Researcher: The target is ribose 5-phosphate isomerase B, a bacterial enzyme that interconverts ribose 5-phosphate and ribulose 5-phosphate.

Its sequence is MRTVLLASDHAGFEMKKTLLAHLESRGFDVVDHGTHSTESCDYPVLAHKLCEAVKHTGCTGILICGTGIGVSITANRHAEIRAALCFTELHARLARRHNNANVLCLGARMTGTELAGAIVDAFLETRFEGGRHQRRLDMIQQRT

The starting design, a 77-residue minibinder, is STPAENDREMFQFMLNILNTLGRKIRSGKATEEDKRTIRAHLEKALRYVDDIPGMSQEHKEQLKALIRRLLAELAAL

In silico complex, binder last:
């Protein structure tokens, strides 16, 4: 996972800039979709476009809004997306190990800068365990 | 956003992703793992680009042409 896709609304803009620098310092190639200013914007538009790009390329995505909740809800409307809203490093590790999450969601108003960096690091370095966890992912996809 | 703005924004986002992968291919510093990962991203993009909602056919064809060129460059390494 060397290429990371980033997007945020205006509330996540400053955190996104900090995380972009953080990721580049760790050798990731980062594609920032926006937003590119603090001017108010609609997070669902950005989240949908990021999710389409994750779907079509297989790159890992990171979405940031004020609480992270809205981008998480929006992203999980896509059947191919397993978005995880994380508030701790352990959330990020387990979302990867157990749920094969392909999009990380963060709340810029809920998470400090150092913790956000640690959550991102944990998410990107952790591998999916497979096995019984794959069976549960298949059940999530089987909406009846 | 208008349909034309959505088309342009999604196209530019996909171009930025593909150009980022291309720079890695041409850097001379891609490891064997990097090459496998980039190939997987490019093959997935080629398979699914026609499914991108709201993108014009012209832009889809331009993306596919770029993806095919990048795959050929990767195979030549």
């Amino acid at each position: 996972m060397r290429t990371v896709l980033l997007a945020s609304d205006h509330a996540g803009f400053e955190m996104k800039k900090t995380l972009l620098a953080h990721l580049e310092s760790r050798g990731f190639d980062v594609v920032d979709h926006g937003t590119h200013s603090t001017e108010s914007c609609d997070y669902p538009v950005l989240a949908h476009k990021l999710c389409e790009a994750v779907k079509h390329t297989g790159c890992t995505g990171i979405l940031i809004c004020g609480t992270g909740i809205g981008v998480s809800i929006t992203a999980n409307r896509h059947a191919e997306i397993r978005a995880a809203l994380c508030f701790t490093e352990l959330h990020a590790r387990l979302a990867r190990r157990h749920n094969n999450a392909n999009v990380l969601c963060l709340g810029a108003r809920m998470t400090g800068t150092e913790l956000a960096g640690a959550i991102v690091d944990a998410f990107l370095e952790t591998r999916f365990e497979g096995g019984r966890h794959q069976r549960r992912l298949d059940m999530i996809q089987q909406r009846t | 956003s208008t349909p034309a703005e959505n088309d342009r924004e999604m196209f530019q986002f996909m171009l930025n992703i593909l150009n980022t992968l291309g720079r890695k291919i041409r850097s001379g510093k891609a490891t064997e793992e990097d090459k496998r990962t980039i190939r997987a991203h490019l093959e997935k993009a080629l398979r699914y680009v026609d499914d991108i909602p709201g993108m014009s056919q012209e832009h889809k064809e331009q993306l596919k042409a770029l993806i095919r060129r990048l795959l050929a460059e990767l195979a030549a390494l």

Where does it sit?

Modeller: It lies against the target helix running from K49 to T57, the loop just after it, and neighbouring strands bearing L5, D29 and V31. The binder's first helix spans the target's helix and strands, while its second helix and the following loop lie by the helix end. All structures and binding effects here are inferred by computation, not measured.

Researcher: What happens with P53G in the binder's loop?

Modeller: It comes out behind in the prediction. The proline rests against the target's E52, which glycine hardly reaches. Losing the ring probably costs both that contact and some loop stiffness. The starting design remains the parent sequence, the best so far, on which each round builds.

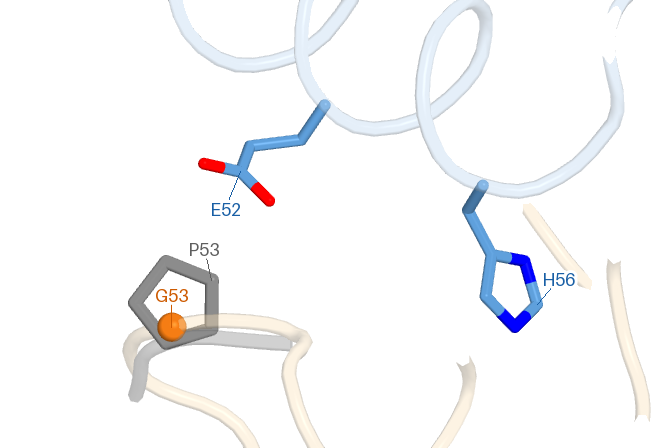
P53G near target E52 and H56, with the old side chain gray, the new one orange and target residues blue. Only one of the repeated predictions is pictured each time, with dashes for its possible hydrogen bonds; only those that persist from model to model count as bonds in the text.

Researcher: And K24I, in the first helix?

Modeller: That variant is far less likely to bind, by the model, and is dropped. The lysine only grazes the target's D29, and the variant has no reliable pose to inspect. Positive charge near that aspartate may matter even without close contact.

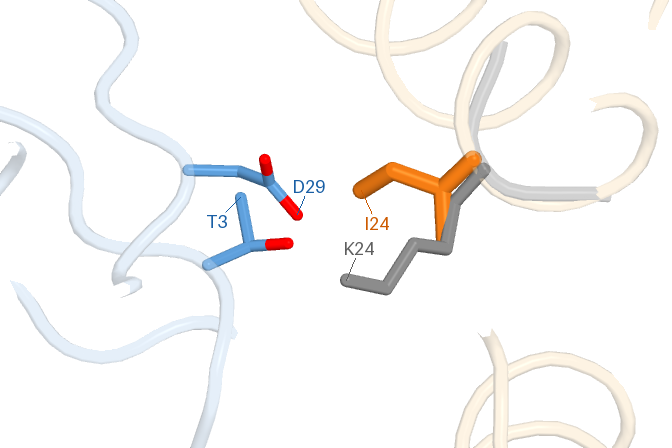
K24I, overlaid on the parent's pose, with target T3 and D29.

Researcher: How does F13I fare, in the same helix?

Modeller: It falls far behind in the prediction. The phenylalanine nestles among the target's L5, V31, H33, K49, L50 and A53, whereas isoleucine reaches only H33 and K49. The binder's K44 also leaves target G58. Greasiness alone seems insufficient, as this largely nonpolar patch appears to need the ring's breadth and reach. F13 stays.

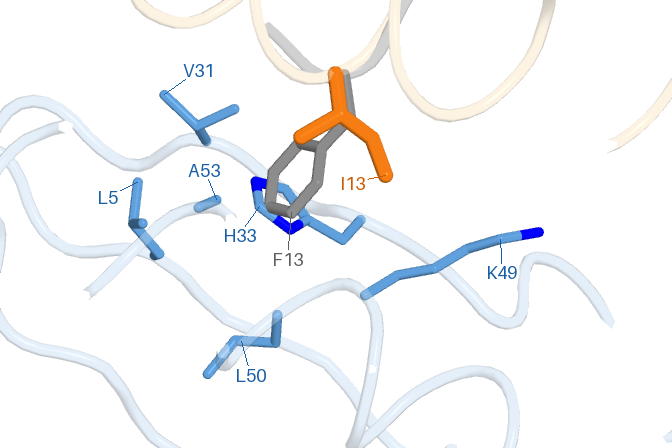
F13I among target L5, V31, H33, K49, L50 and A53.

Researcher: What about K24E?

Modeller: By the model, binding becomes much less likely. The glutamate touches the target's M1 and R2 and hydrogen-bonds to T3 and the R2 backbone, but it brings negative charge close to D29. The pose shifts, and binder M10, F13 and M14 lose their contacts with target A53, K49 and T57 respectively. The new hydrogen bonds apparently cannot pay for the disturbed packing, so lysine is kept.

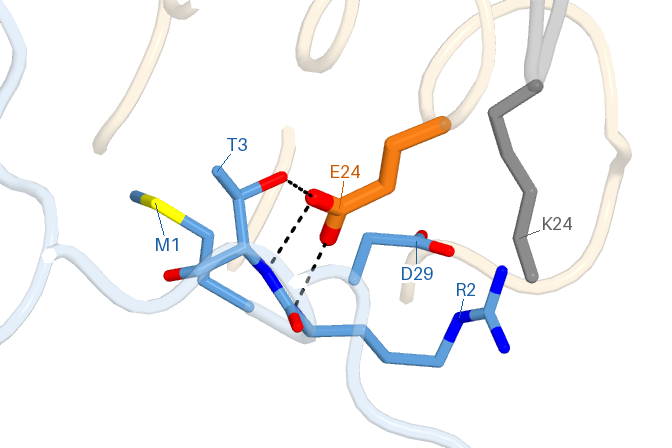
K24E with target M1, R2, T3 and D29.

Researcher: What does K44I/I52F do, in the second helix and the loop?

Modeller: The pair lands far behind in the prediction, and neither mutation is kept. Binder position 44 trades contact with the target's G58 for H56 while still touching T57, and the new phenylalanine adds target E52 to its H56 contact. Meanwhile the binder's M10 loses target E52, and F13 loses L5 and K49. That loosening of the first helix may be the cost, but this round cannot assign it to either mutation.

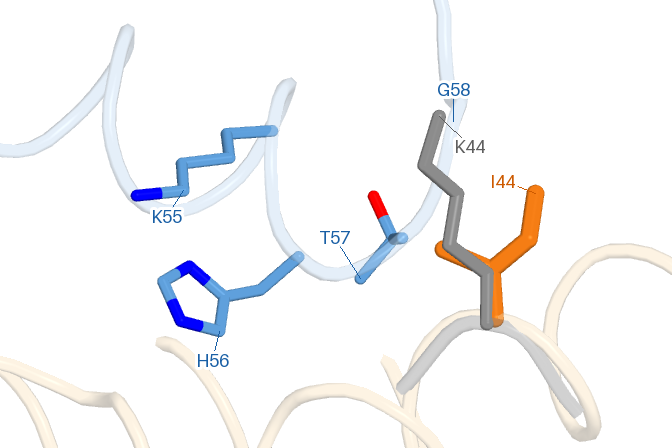
K44I beside target K55, H56, T57 and G58.

Researcher: How about K24N?

Modeller: It is much less likely to bind, by the model, and is discarded. Where lysine brushes the target's D29, asparagine yields no trustworthy pose. Nonpolar, acidic and neutral polar replacements all fare poorly, which suggests the position favors a long, positive side chain.

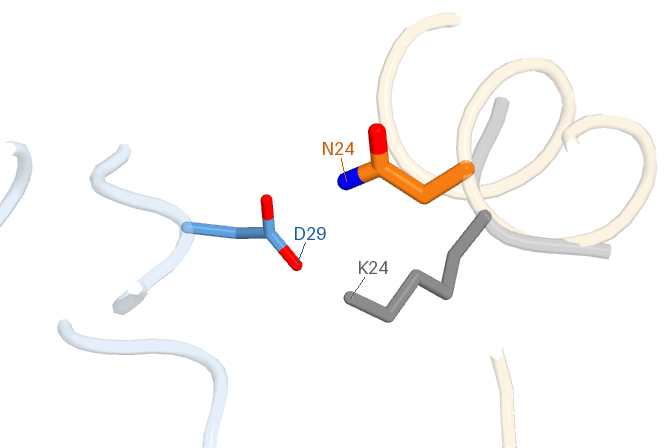
K24N, overlaid on the parent's pose, with target D29.

Researcher: And K44V alone?

Modeller: The prediction puts it far behind, so the parent sequence stands. Lysine lies against the target's T57 and G58, but the valine variant cannot be placed with confidence. Valine is short, uncharged and a poor helix former, and any of those traits could contribute.

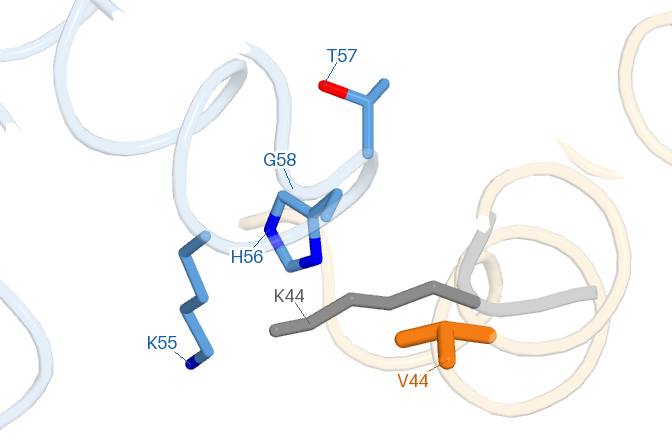
K44V, overlaid on the parent's pose, with target K55, H56, T57 and G58.

Researcher: What comes of D51E, at the end of the second helix?

Modeller: It comes out about level in the prediction and is not adopted. Aspartate and glutamate both just skim the target's H56. Keeping the charge while adding a little length seems to matter little at this edge.

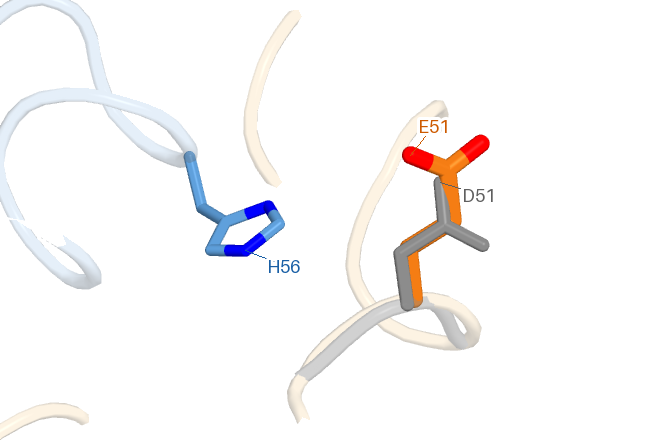
D51E near target H56.

Researcher: What about M10L/I17G, both in the first helix?

Modeller: Together they make binding far less likely, by the model, so both are dropped. In the parent sequence, M10 lies on the target's K49, E52 and A53, and I17 covers L5, V31 and T57. The variant has no dependable pose. Glycine removes a hydrophobic side chain and tends to weaken helices, while leucine changes the shape at position 10, but their effects cannot be separated.

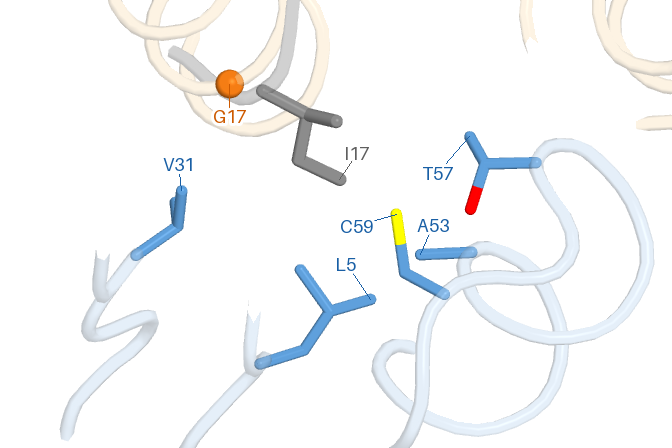
I17G, overlaid on the parent's pose, with target L5, V31, A53, T57 and C59.

Researcher: And E9P?

Modeller: That one trails far behind in the prediction. The glutamate forms a salt bridge with the target's K49, whereas proline makes only glancing contact with K49 and H33. The charge pair is gone, and proline, lacking a backbone amide hydrogen, probably distorts the first helix too. E9 is retained.

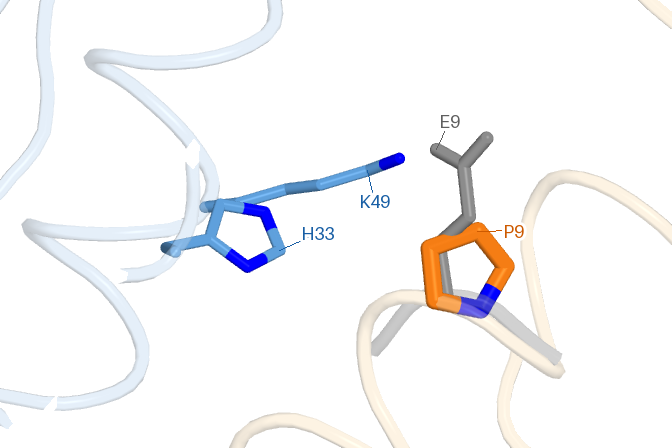
E9P with target H33 and K49.

Researcher: How does K44R/I52F do?

Modeller: It comes out ahead in the prediction and becomes the parent sequence. Unlike the lysine, arginine hydrogen-bonds to the backbone of the target's K55, and it lies against H56 and T57. Phenylalanine rests on H56 as isoleucine does, while binder F13 slips off target L50. Carbonyls at a helix end are often free to accept hydrogen bonds, which may suit arginine. The contrast with K44I/I52F shows that arginine is favored over isoleucine, though it leaves the phenylalanine's share unknown.

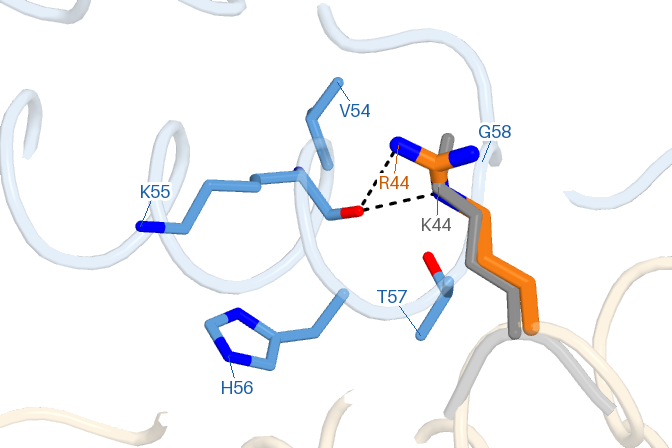
K44R with target V54, K55, H56, T57 and G58.

Researcher: What happens with Y48R, in the second helix?

Modeller: The variant is more likely to bind, by the model, and takes over as the parent sequence. Arginine preserves the tyrosine's packing and backbone hydrogen bond with the target's H56, then adds a hydrogen bond to the K55 backbone and a salt bridge to E80. The binder's R44 now reaches target E80 and G58 as well. Arginine's long stem can seemingly stand in for the ring while its charged tip finds polar partners.

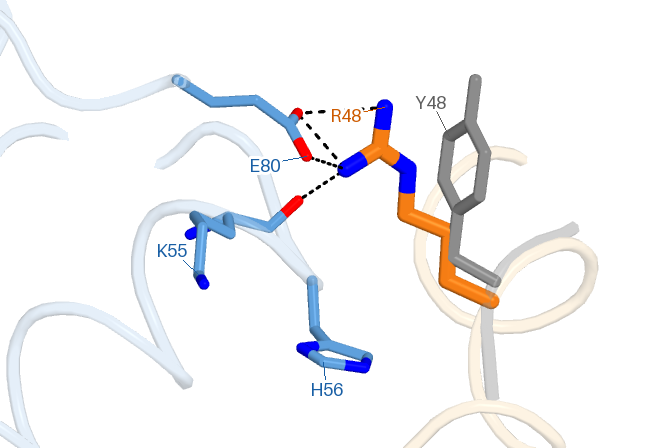
Y48R with target K55, H56 and E80.

Researcher: And R44E/F52I?

Modeller: This pair drops far behind in the prediction and is set aside. Glutamate keeps contact only with the target's T57, giving up the K55 hydrogen bond, the E80 salt bridge and the packing on H56 and G58. Isoleucine still touches H56 and gains a backbone hydrogen bond to it. An acid is plausibly unwelcome near E80 and backbone carbonyls, although the round does not isolate that mutation.

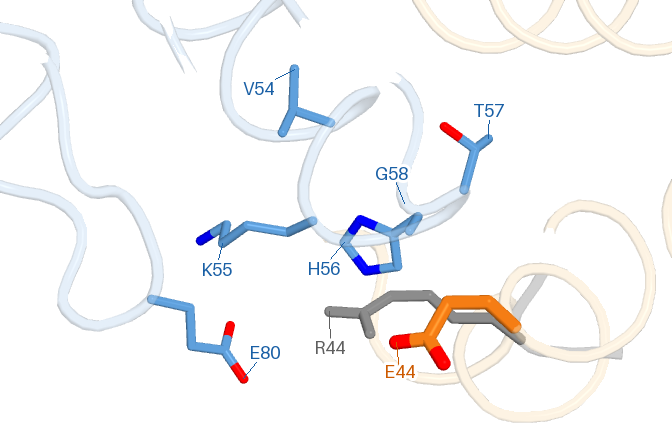
R44E with target V54, K55, H56, T57, G58 and E80.

Researcher: What does F13D do?

Modeller: By the model, it is far less likely to bind. Of the ring's contacts with target L5, V31, H33, K49 and A53, aspartate retains just H33. The binder's I17 picks up H33, but M10 loses A53. As with isoleucine, a smaller side chain seems to leave the patch uncovered, and a charge probably suits it poorly. The phenylalanine stays.

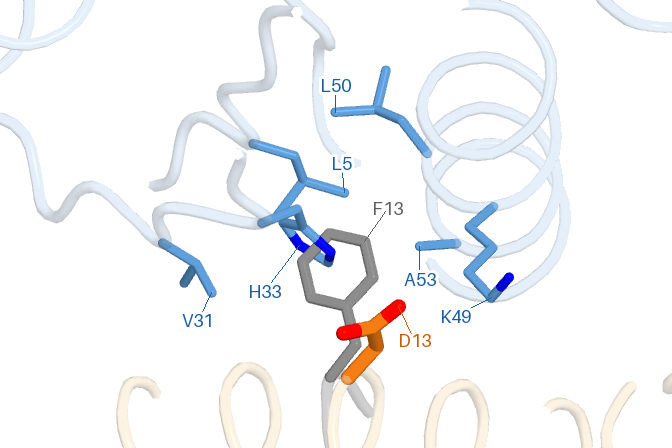
F13D among target L5, V31, H33, K49, L50 and A53.

Researcher: How about H41N/R44K, both in the second helix?

Modeller: Binding is about as likely as before, by the model, and the parent sequence is unchanged. Asparagine keeps the histidine's hydrogen bond to the target's T57 backbone but loses C59. Lysine touches only T57, without arginine's bonds to K55 and E80. Elsewhere, binder D34 gains packing and a hydrogen bond with target M1. That may compensate, or R48 may suffice at the helix end. Either way, R44 does not look indispensable here.

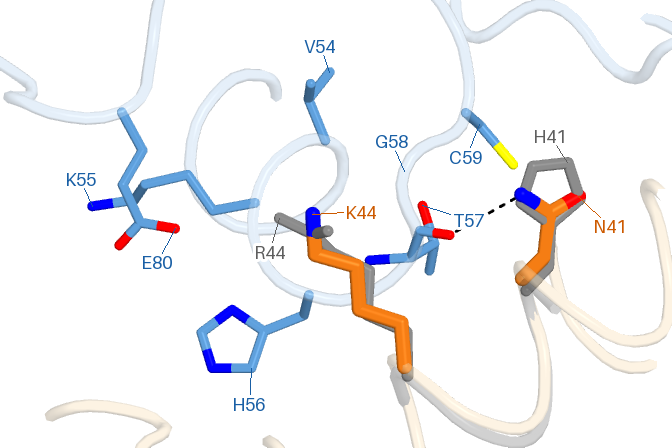
R44K and H41N with target V54, K55, H56, T57, G58, C59 and E80.

Researcher: And K24R/F52I?

Modeller: The prediction has it roughly even with the parent sequence, which is kept. Arginine forms a salt bridge with the target's D29 but, like lysine in this parent, sits near the positive R2. Isoleucine rests on H56 as phenylalanine does, and binder F13 regains target L50. The result fits a preference for positive charge at 24 and some tolerance at 52, though opposing effects could be cancelling.

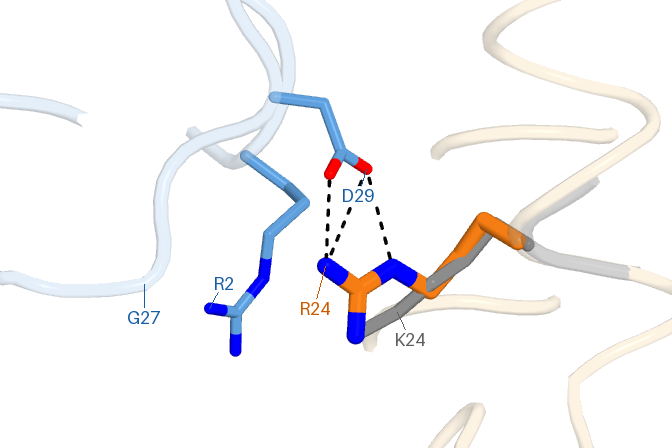
K24R with target R2, G27 and D29.

Researcher: Which design is best overall?

Modeller: The one carrying K44R/Y48R/I52F. It comes out far ahead of the start in the prediction, with a confidently modelled interface.

Its sequence is STPAENDREMFQFMLNILNTLGRKIRSGKATEEDKRTIRAHLERALRRVDDFPGMSQEHKEQLKALIRRLLAELAAL

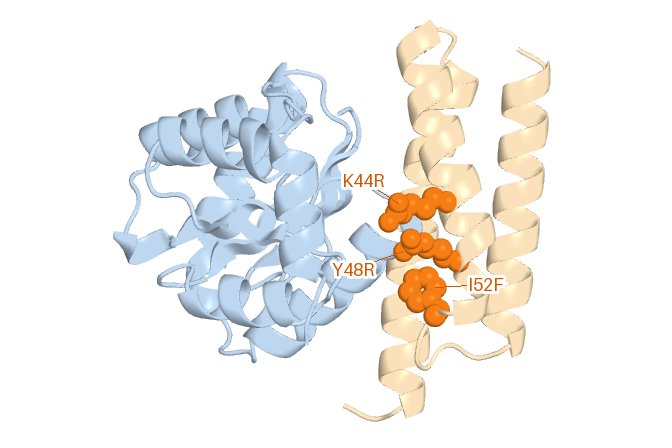
The final complex, with the target pale blue, the binder pale orange and the side chains that differ from the start as orange spheres.

Researcher: So what does this target want from a binder?

Modeller: The predictions favor a hydrophobic face on the first helix, with a broad aromatic ring at 13 and M10, M14 and I17 around it, covering the target's L5, V31, A53 and T57. At one end, binder N6 and E9 supply a hydrogen bond and an acidic partner for target K49. At the other, a long, positive side chain at 24 is preferred near target D29.

On the second helix, they favor arginine at 48 and arginine or lysine at 44, facing the target's helix end and E80. Binder positions 41 and 45 hydrogen-bond to the target's backbone there. In the binder's loop, phenylalanine or isoleucine at 52 covers target H56, and proline at 53 is preferred to glycine.

The predictions argue against shrinking F13, removing the positive charge at 24, or placing proline at 9 or valine at 44. Glycine at 17 and isoleucine or glutamate at 44 also look risky, though each appears only alongside another mutation.